The target is a bacterial DUF4242 domain-containing protein, possibly a single domain of a longer chain. Its site combines two helical stretches with neighbouring loops and a little strand, and the binder is a helical miniprotein of 86 residues. Structure-based predictions, rather than experiments, provide every contact and binding effect described here.

Target sequence: MPTFMIVRDIPGASAMTEEQASQTVAMSEGTLTAMRGEGKDIAQERSFVVGDNIFCVYNASSAELIHEHSKRTGIPLTSVREVAGEIQHDTSGY

Starting binder: SERLKEEKEAGFERAAADATLLLMKAHFSVNQGLPPEEARENLKKAKEHLEEFKDEPLSSRMKRIFKMVKEQVEKVEKLMKEEGYL

At the start, the binder's first helix runs from the target's P11–G12 loop, past target Q20, Q23 and M27, to the segment from target K71 to P76. Its third helix meets target D9, P11 and D52. Each mutant is made from the best design so far, called the parent, and compared with it. Target residues are always marked as such, and all others belong to the binder.

Problem: What happens with K25F in the first helix and Q72R in the third?

Solution: The mutant ranks lower. F25 keeps the lysine's contact with target M27 and adds target Q23, but R72 gives up the glutamine's packing on target P11 and finds no steady partner. T20 also loses its hydrogen bond to the target P11 backbone, so a looser hold on that loop may be the cost.

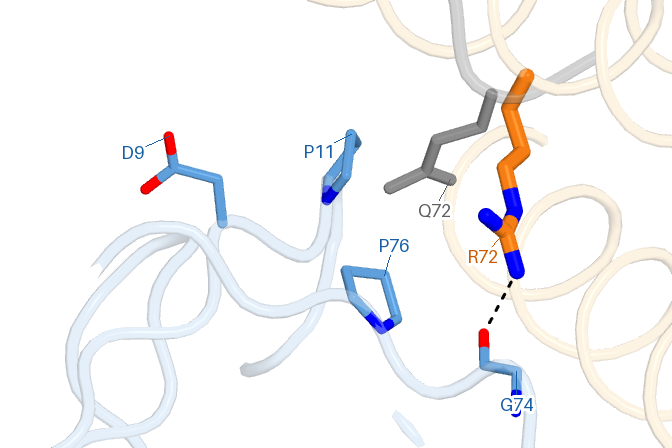
Q72R near target D9, P11, G74 and P76, with the old side chain gray, the new one orange and target residues blue. These views use one predicted model apiece and draw its polar contacts as dashes; the discussion ignores those that don't recur across predictions.

Problem: How does F28D fare alongside M68I?

Solution: Predicted binding is greatly reduced. F28 lies against target M27 and T73, whereas the small, charged aspartate reaches only the methionine. Branched I68 keeps target P11 but loses target D9. Both mutations shrink a nonpolar contact surface, and either could be responsible.

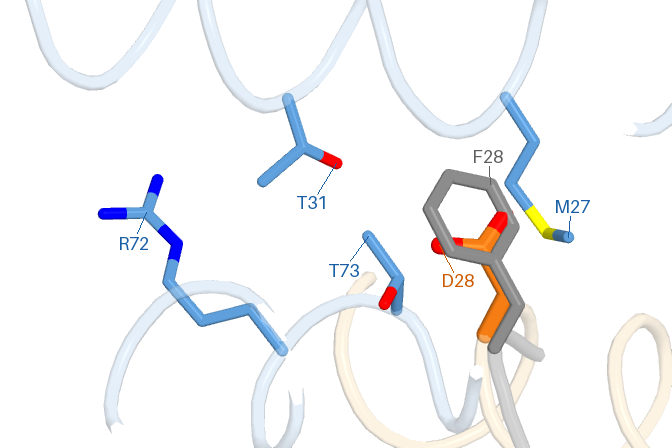
F28D beside target M27, T31, R72 and T73.

Problem: What do T20S and Q32E, both in the first helix, do?

Solution: The mutant scores above the parent and replaces it, so both mutations carry forward. S20 packs on target P11, where threonine made a backbone hydrogen bond, and M24 gains target I10 and M27. Removing a methyl group may let the helix settle more snugly. Position 32 has no steady target contact before or after, but its share cannot be separated out.

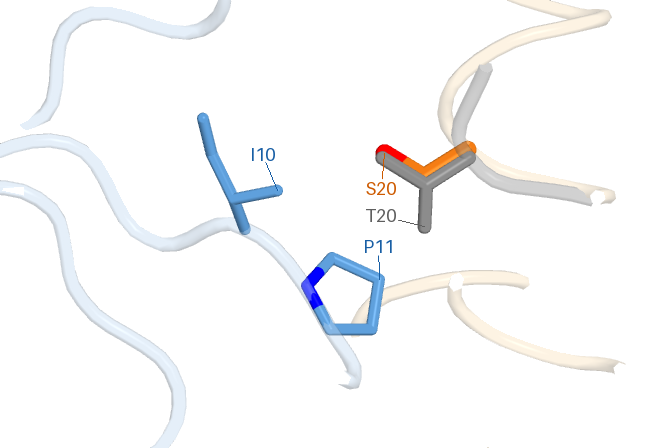
T20S next to target I10 and P11.

Problem: Suppose the parent takes A17E and F28H. What follows?

Solution: The pair is predicted to be very harmful. E17 adds target M16 to the alanine's contact with target G12, but brings a charge into a close approach to the loop. H28 keeps target M27 and trades packing on target T73 for a hydrogen bond to the target R72 backbone. These new contacts seem a poor exchange for nonpolar fit.

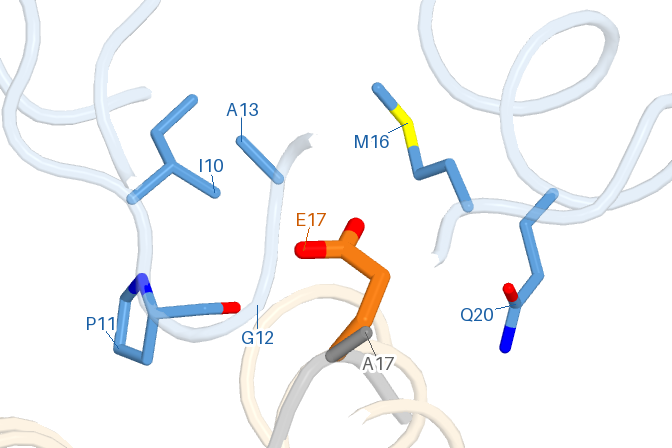
A17E among target I10, P11, G12, A13, M16 and Q20.

Problem: Where do two phenylalanines, H27F and R61F, leave the design?

Solution: It ranks far lower. F27 still rests on target G74 but cannot make the histidine's hydrogen bond to the target K71 backbone. F61 only grazes target D52, with which arginine formed a salt bridge. Losing polar links on both helices plausibly explains the drop.

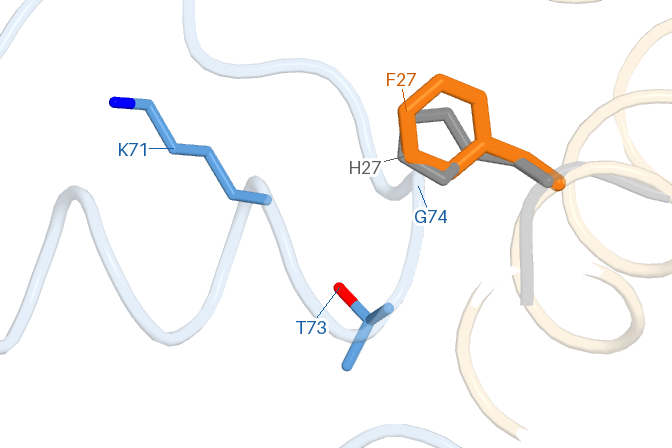
H27F by target K71, T73 and G74.

Problem: And two glutamates, M24E and R61E?

Solution: This mutant scores far below the parent. M24 spreads across target I10, M27, G74, I75 and P76, and glutamate retains only the last two, putting a charge on a greasy patch. E61 replaces attraction to target D52 with a nearby like charge. Both changes look chemically unfavorable.

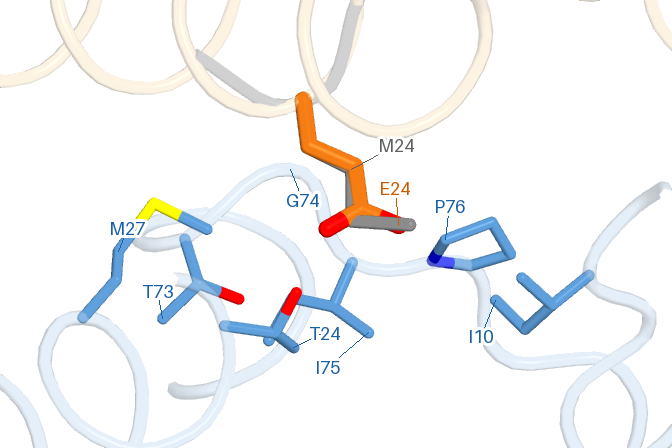
M24E facing target I10, T24, M27, T73, G74, I75 and P76.

Problem: What is the effect of F28Y combined with M68I?

Solution: Predicted binding is reduced. Y28 preserves the ring's contacts with target M27 and T73. In this parent M68 reaches target D9, I10, P11 and D52, while isoleucine touches only the proline. The drop is milder than when M68I came with F28D, suggesting that a ring suits position 28 better than an acid, though the parents differ.

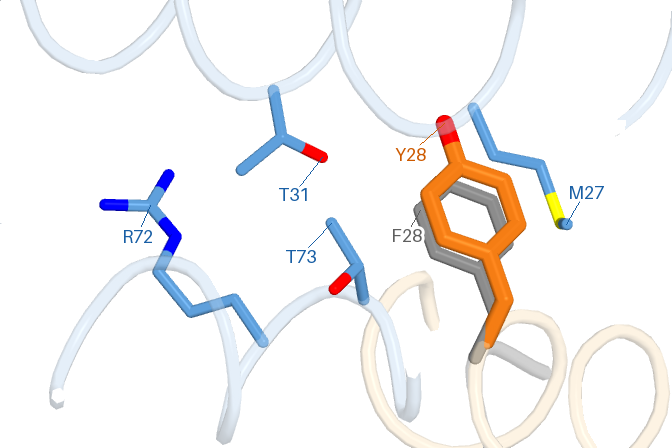
F28Y with target M27, T31, R72 and T73.

Problem: How do F28I and I65L, which are both nonpolar swaps, compare with the parent?

Solution: They rank lower. I28 still meets target M27 and T73, and L65 still meets target P11 and D52, so the direct contacts do not explain the result. M24 slips off target G74 and P76, which may reflect a less favorable seating of the first helix.

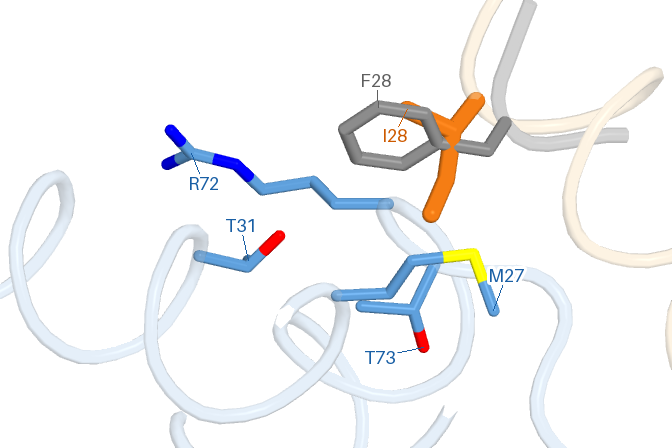
F28I alongside target M27, T31, R72 and T73.

Problem: What comes of A17Q and S20F, one helical turn apart?

Solution: Predicted binding falls sharply. Q17 adds target M16, and F20 extends beyond target P11 to target I10 and P76. Yet M24 loses target I10 and M27, and M68 loses target I10. The larger side chains may gain their contacts by displacing better ones.

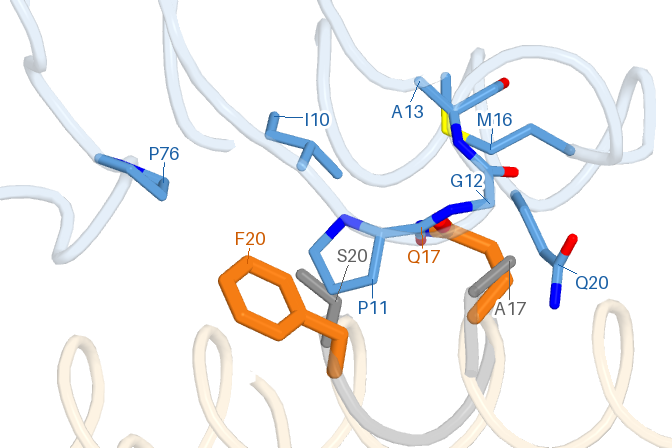
A17Q and S20F amid target I10, P11, G12, A13, M16, Q20 and P76.

Problem: What if A17Q is paired with E13Q instead?

Solution: Again the mutant scores far below the parent. Q13 moves from target A15 to target G12 and removes a negative charge near target D52. Q17 makes hydrogen bonds to the backbones of target G12 and A15. These apparent gains leave the result unexplained, though the recurrence of A17Q hints that a long side chain fits poorly there.

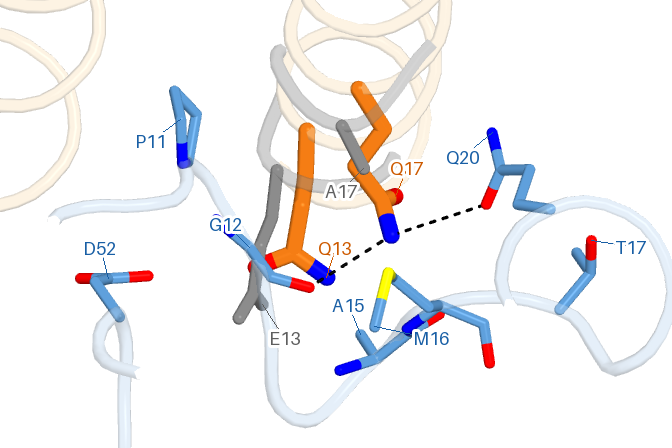
A17Q and E13Q near target P11, G12, A15, M16, T17, Q20 and D52.

Problem: How does the design respond to M24F with R61Y?

Solution: Predicted binding is essentially unchanged, and the parent stays. F24 covers much of the methionine's patch, dropping target G74 and adding target T24. Y61 exchanges the salt bridge for a hydrogen bond to target D52. Unlike the glutamates tried here, these residues keep nonpolar cover at 24 and a hydrogen-bond donor at 61, which may be why they are tolerated.

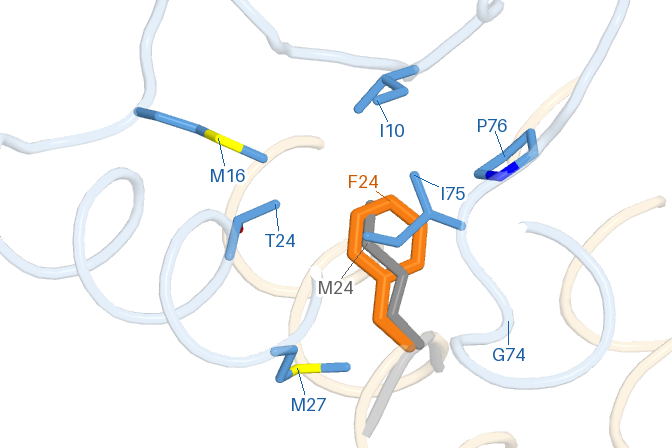
M24F against target I10, M16, T24, M27, G74, I75 and P76.

Problem: What does A17G do together with I65L?

Solution: The pair is predicted to be harmless, but it is not adopted. G17 loses the alanine's packing on target G12 and only brushes target P11, while L65 retains target P11 and D52. Tolerance of leucine here suggests that F28I caused the earlier loss with I65L, unless the two present mutations offset each other.

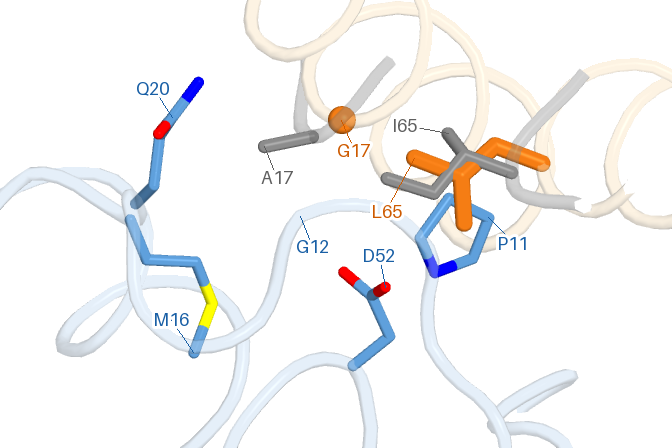
I65L and A17G around target P11, G12, M16, Q20 and D52.

Problem: What results from mutating the neighbours H27N and F28Y?

Solution: The mutant ranks lower. N27 keeps both the hydrogen bond to the target K71 backbone and the packing on target G74, and Y28 keeps target M27 and T73. The contacts offer no explanation. Both F28Y mutants fall behind, so the added hydroxyl may carry a cost.

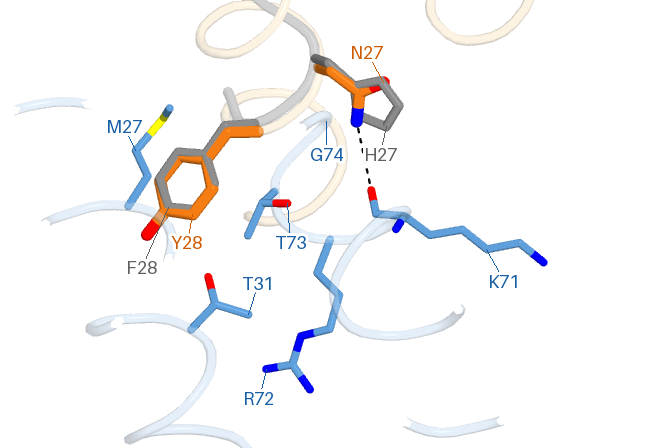
F28Y and H27N beside target M27, T31, K71, R72, T73 and G74.

Problem: How does A17G fare when its partner is K25N?

Solution: Predicted binding is strongly reduced. G17 makes only glancing contact with target P11 and G12. In this parent K25 hydrogen-bonds to target Q23, whereas the shorter asparagine loses that link and scarcely reaches target M27. Since A17G was tolerated with I65L, K25N is the likelier cause, although the two together may also destabilize the helix.

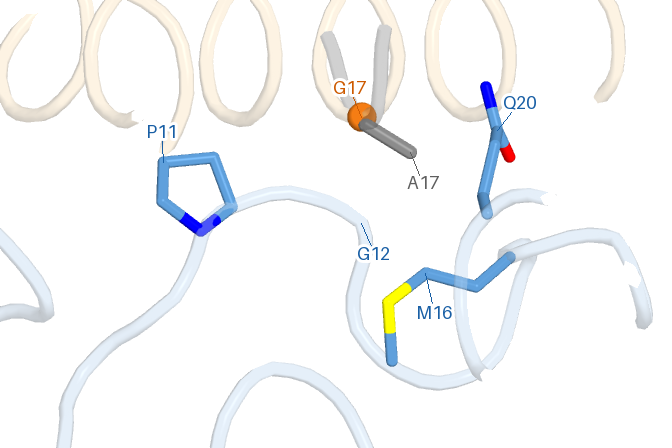
A17G close to target P11, G12, M16 and Q20.

Problem: What happens when E13G removes one side chain and M68W enlarges another?

Solution: The design scores far below the parent. G13 no longer packs properly on target A15. W68 keeps target P11 and reaches target P76, but abandons target D9, I10 and D52, and I65 loses target D52 too. The rigid ring may not fit where flexible methionine does, and glycine may weaken the first helix.

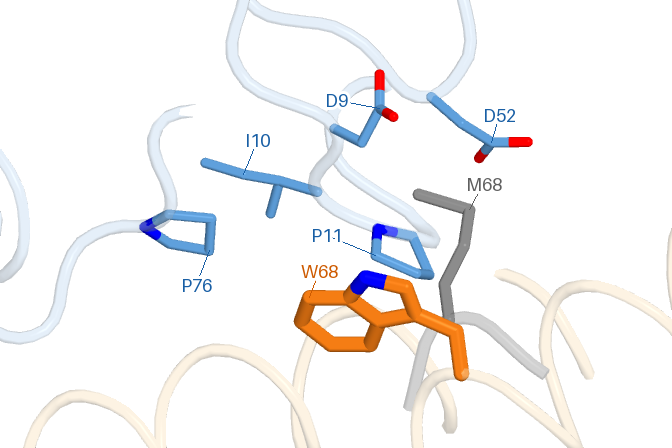
M68W among target D9, I10, P11, D52 and P76.

Problem: What about histidines on both helices, M24H and I65H?

Solution: The mutant ranks far lower, and no reliable bound arrangement is predicted, so its contacts cannot be read. In the parent, M24 covers the patch around target I75 and I65 rests on target P11 and D52. Polar rings probably substitute poorly for this nonpolar packing.

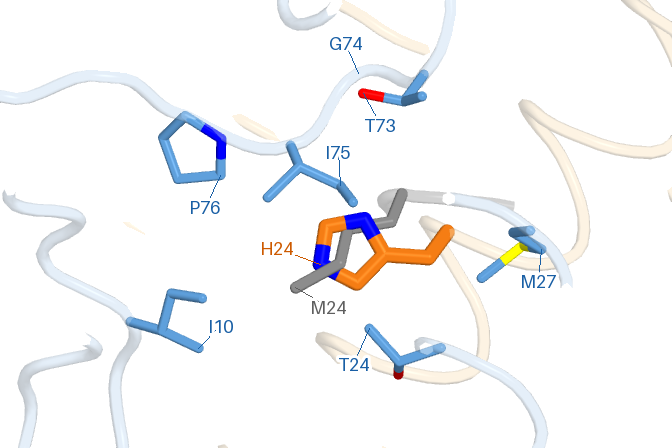
M24H with target I10, T24, M27, T73, G74, I75 and P76.

Problem: How do E13S in the first helix and V76A in the third turn out?

Solution: Predicted binding is improved, and both mutations pass into the new parent. S13 only skims target G12 and A15, but the negative charge near target D52 is gone. A17 gains target A15, and S20 now hydrogen-bonds to the target P11 backbone. Charge relief may help, though it did not rescue the E13Q or E13G mutants. Position 76 has no steady target contact in either form, so any contribution from it is probably indirect.

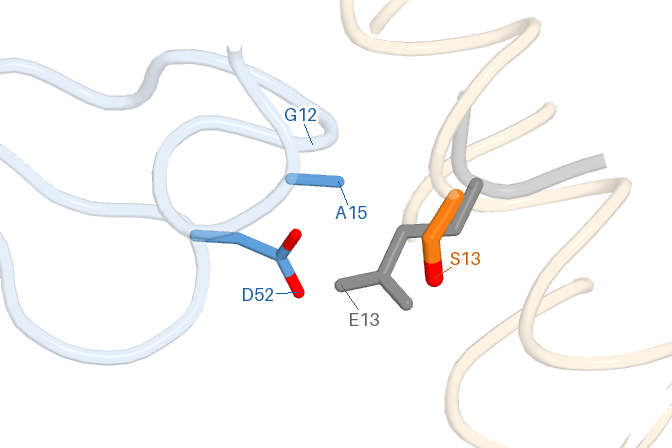
E13S near target G12, A15 and D52.

Problem: What follows from changing two serines, S13N and S20E?

Solution: The pair is predicted to be very harmful. N13, like serine, has little contact with target G12 and A15. E20 packs on target I10 and P11 but forfeits the backbone hydrogen bond. An acid beside these nonpolar residues is the more evident liability, and it agrees with the S20F mutant in suggesting limited room.

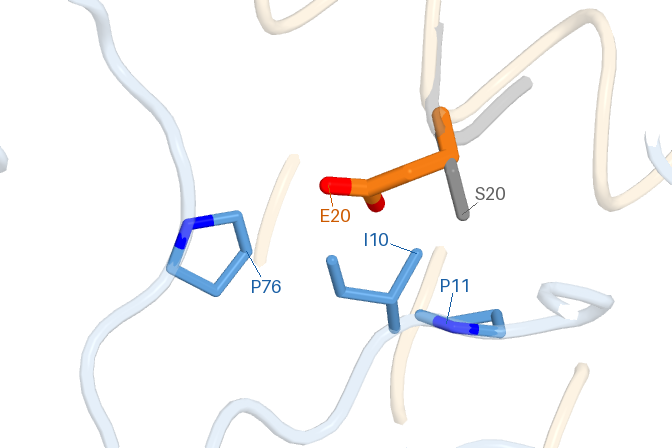
S20E by target I10, P11 and P76.

Problem: What is the effect of two larger nonpolar residues, A17L and F28W?

Solution: The mutant scores below the parent. L17 keeps target G12 and M16 but loses target A15. W28 retains target M27 and T73 and adds a hydrogen bond to target T31. Meanwhile, the hydrogen bonds from S20 to the target P11 backbone and from K25 to target Q23 disappear, suggesting that the extra bulk shifts the helix.

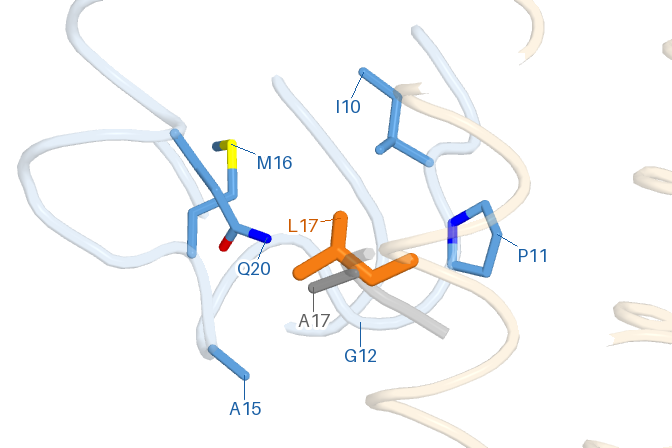
A17L amid target I10, P11, G12, A15, M16 and Q20.

The best design overall carries E13S, T20S, Q32E and V76A. It ranks far higher than the start, and its interface is predicted with confidence.

Final binder: SERLKEEKEAGFSRAAADASLLLMKAHFSVNEGLPPEEARENLKKAKEHLEEFKDEPLSSRMKRIFKMVKEQVEKAEKLMKEEGYL

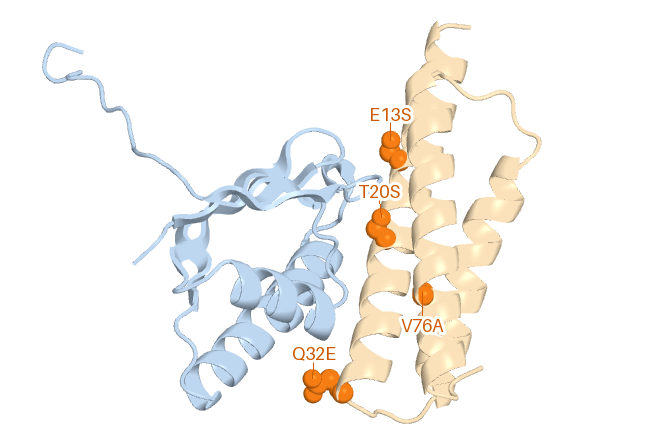
The final complex, with the target pale blue, the binder pale orange and side chains that differ from the start as orange spheres.

Because mutations came in pairs, the preferences of single positions remain inferences. The predictions favor a close fit around the target's P11 loop, with small residues at 17 and 20, such as alanine and serine, and serine at 13. On the third helix they favor isoleucine or leucine at 65 and flexible methionine at 68, with Q72 meeting target D9 and P11.

Further along the first helix, they favor methionine or phenylalanine at 24 over target I10, M27, I75 and P76, and phenylalanine at 28 against target M27 and T73. Polar contacts frame this packing: K25 reaches target Q23, H27 and N31 lie along target K71 to G74, and arginine or possibly tyrosine at 61 pairs with target D52. The predictions disfavor bulk at 17 and 20, acids or histidine at 24 and 28, and a negative charge facing target D52, and they do not reward extra contacts that displace existing ones.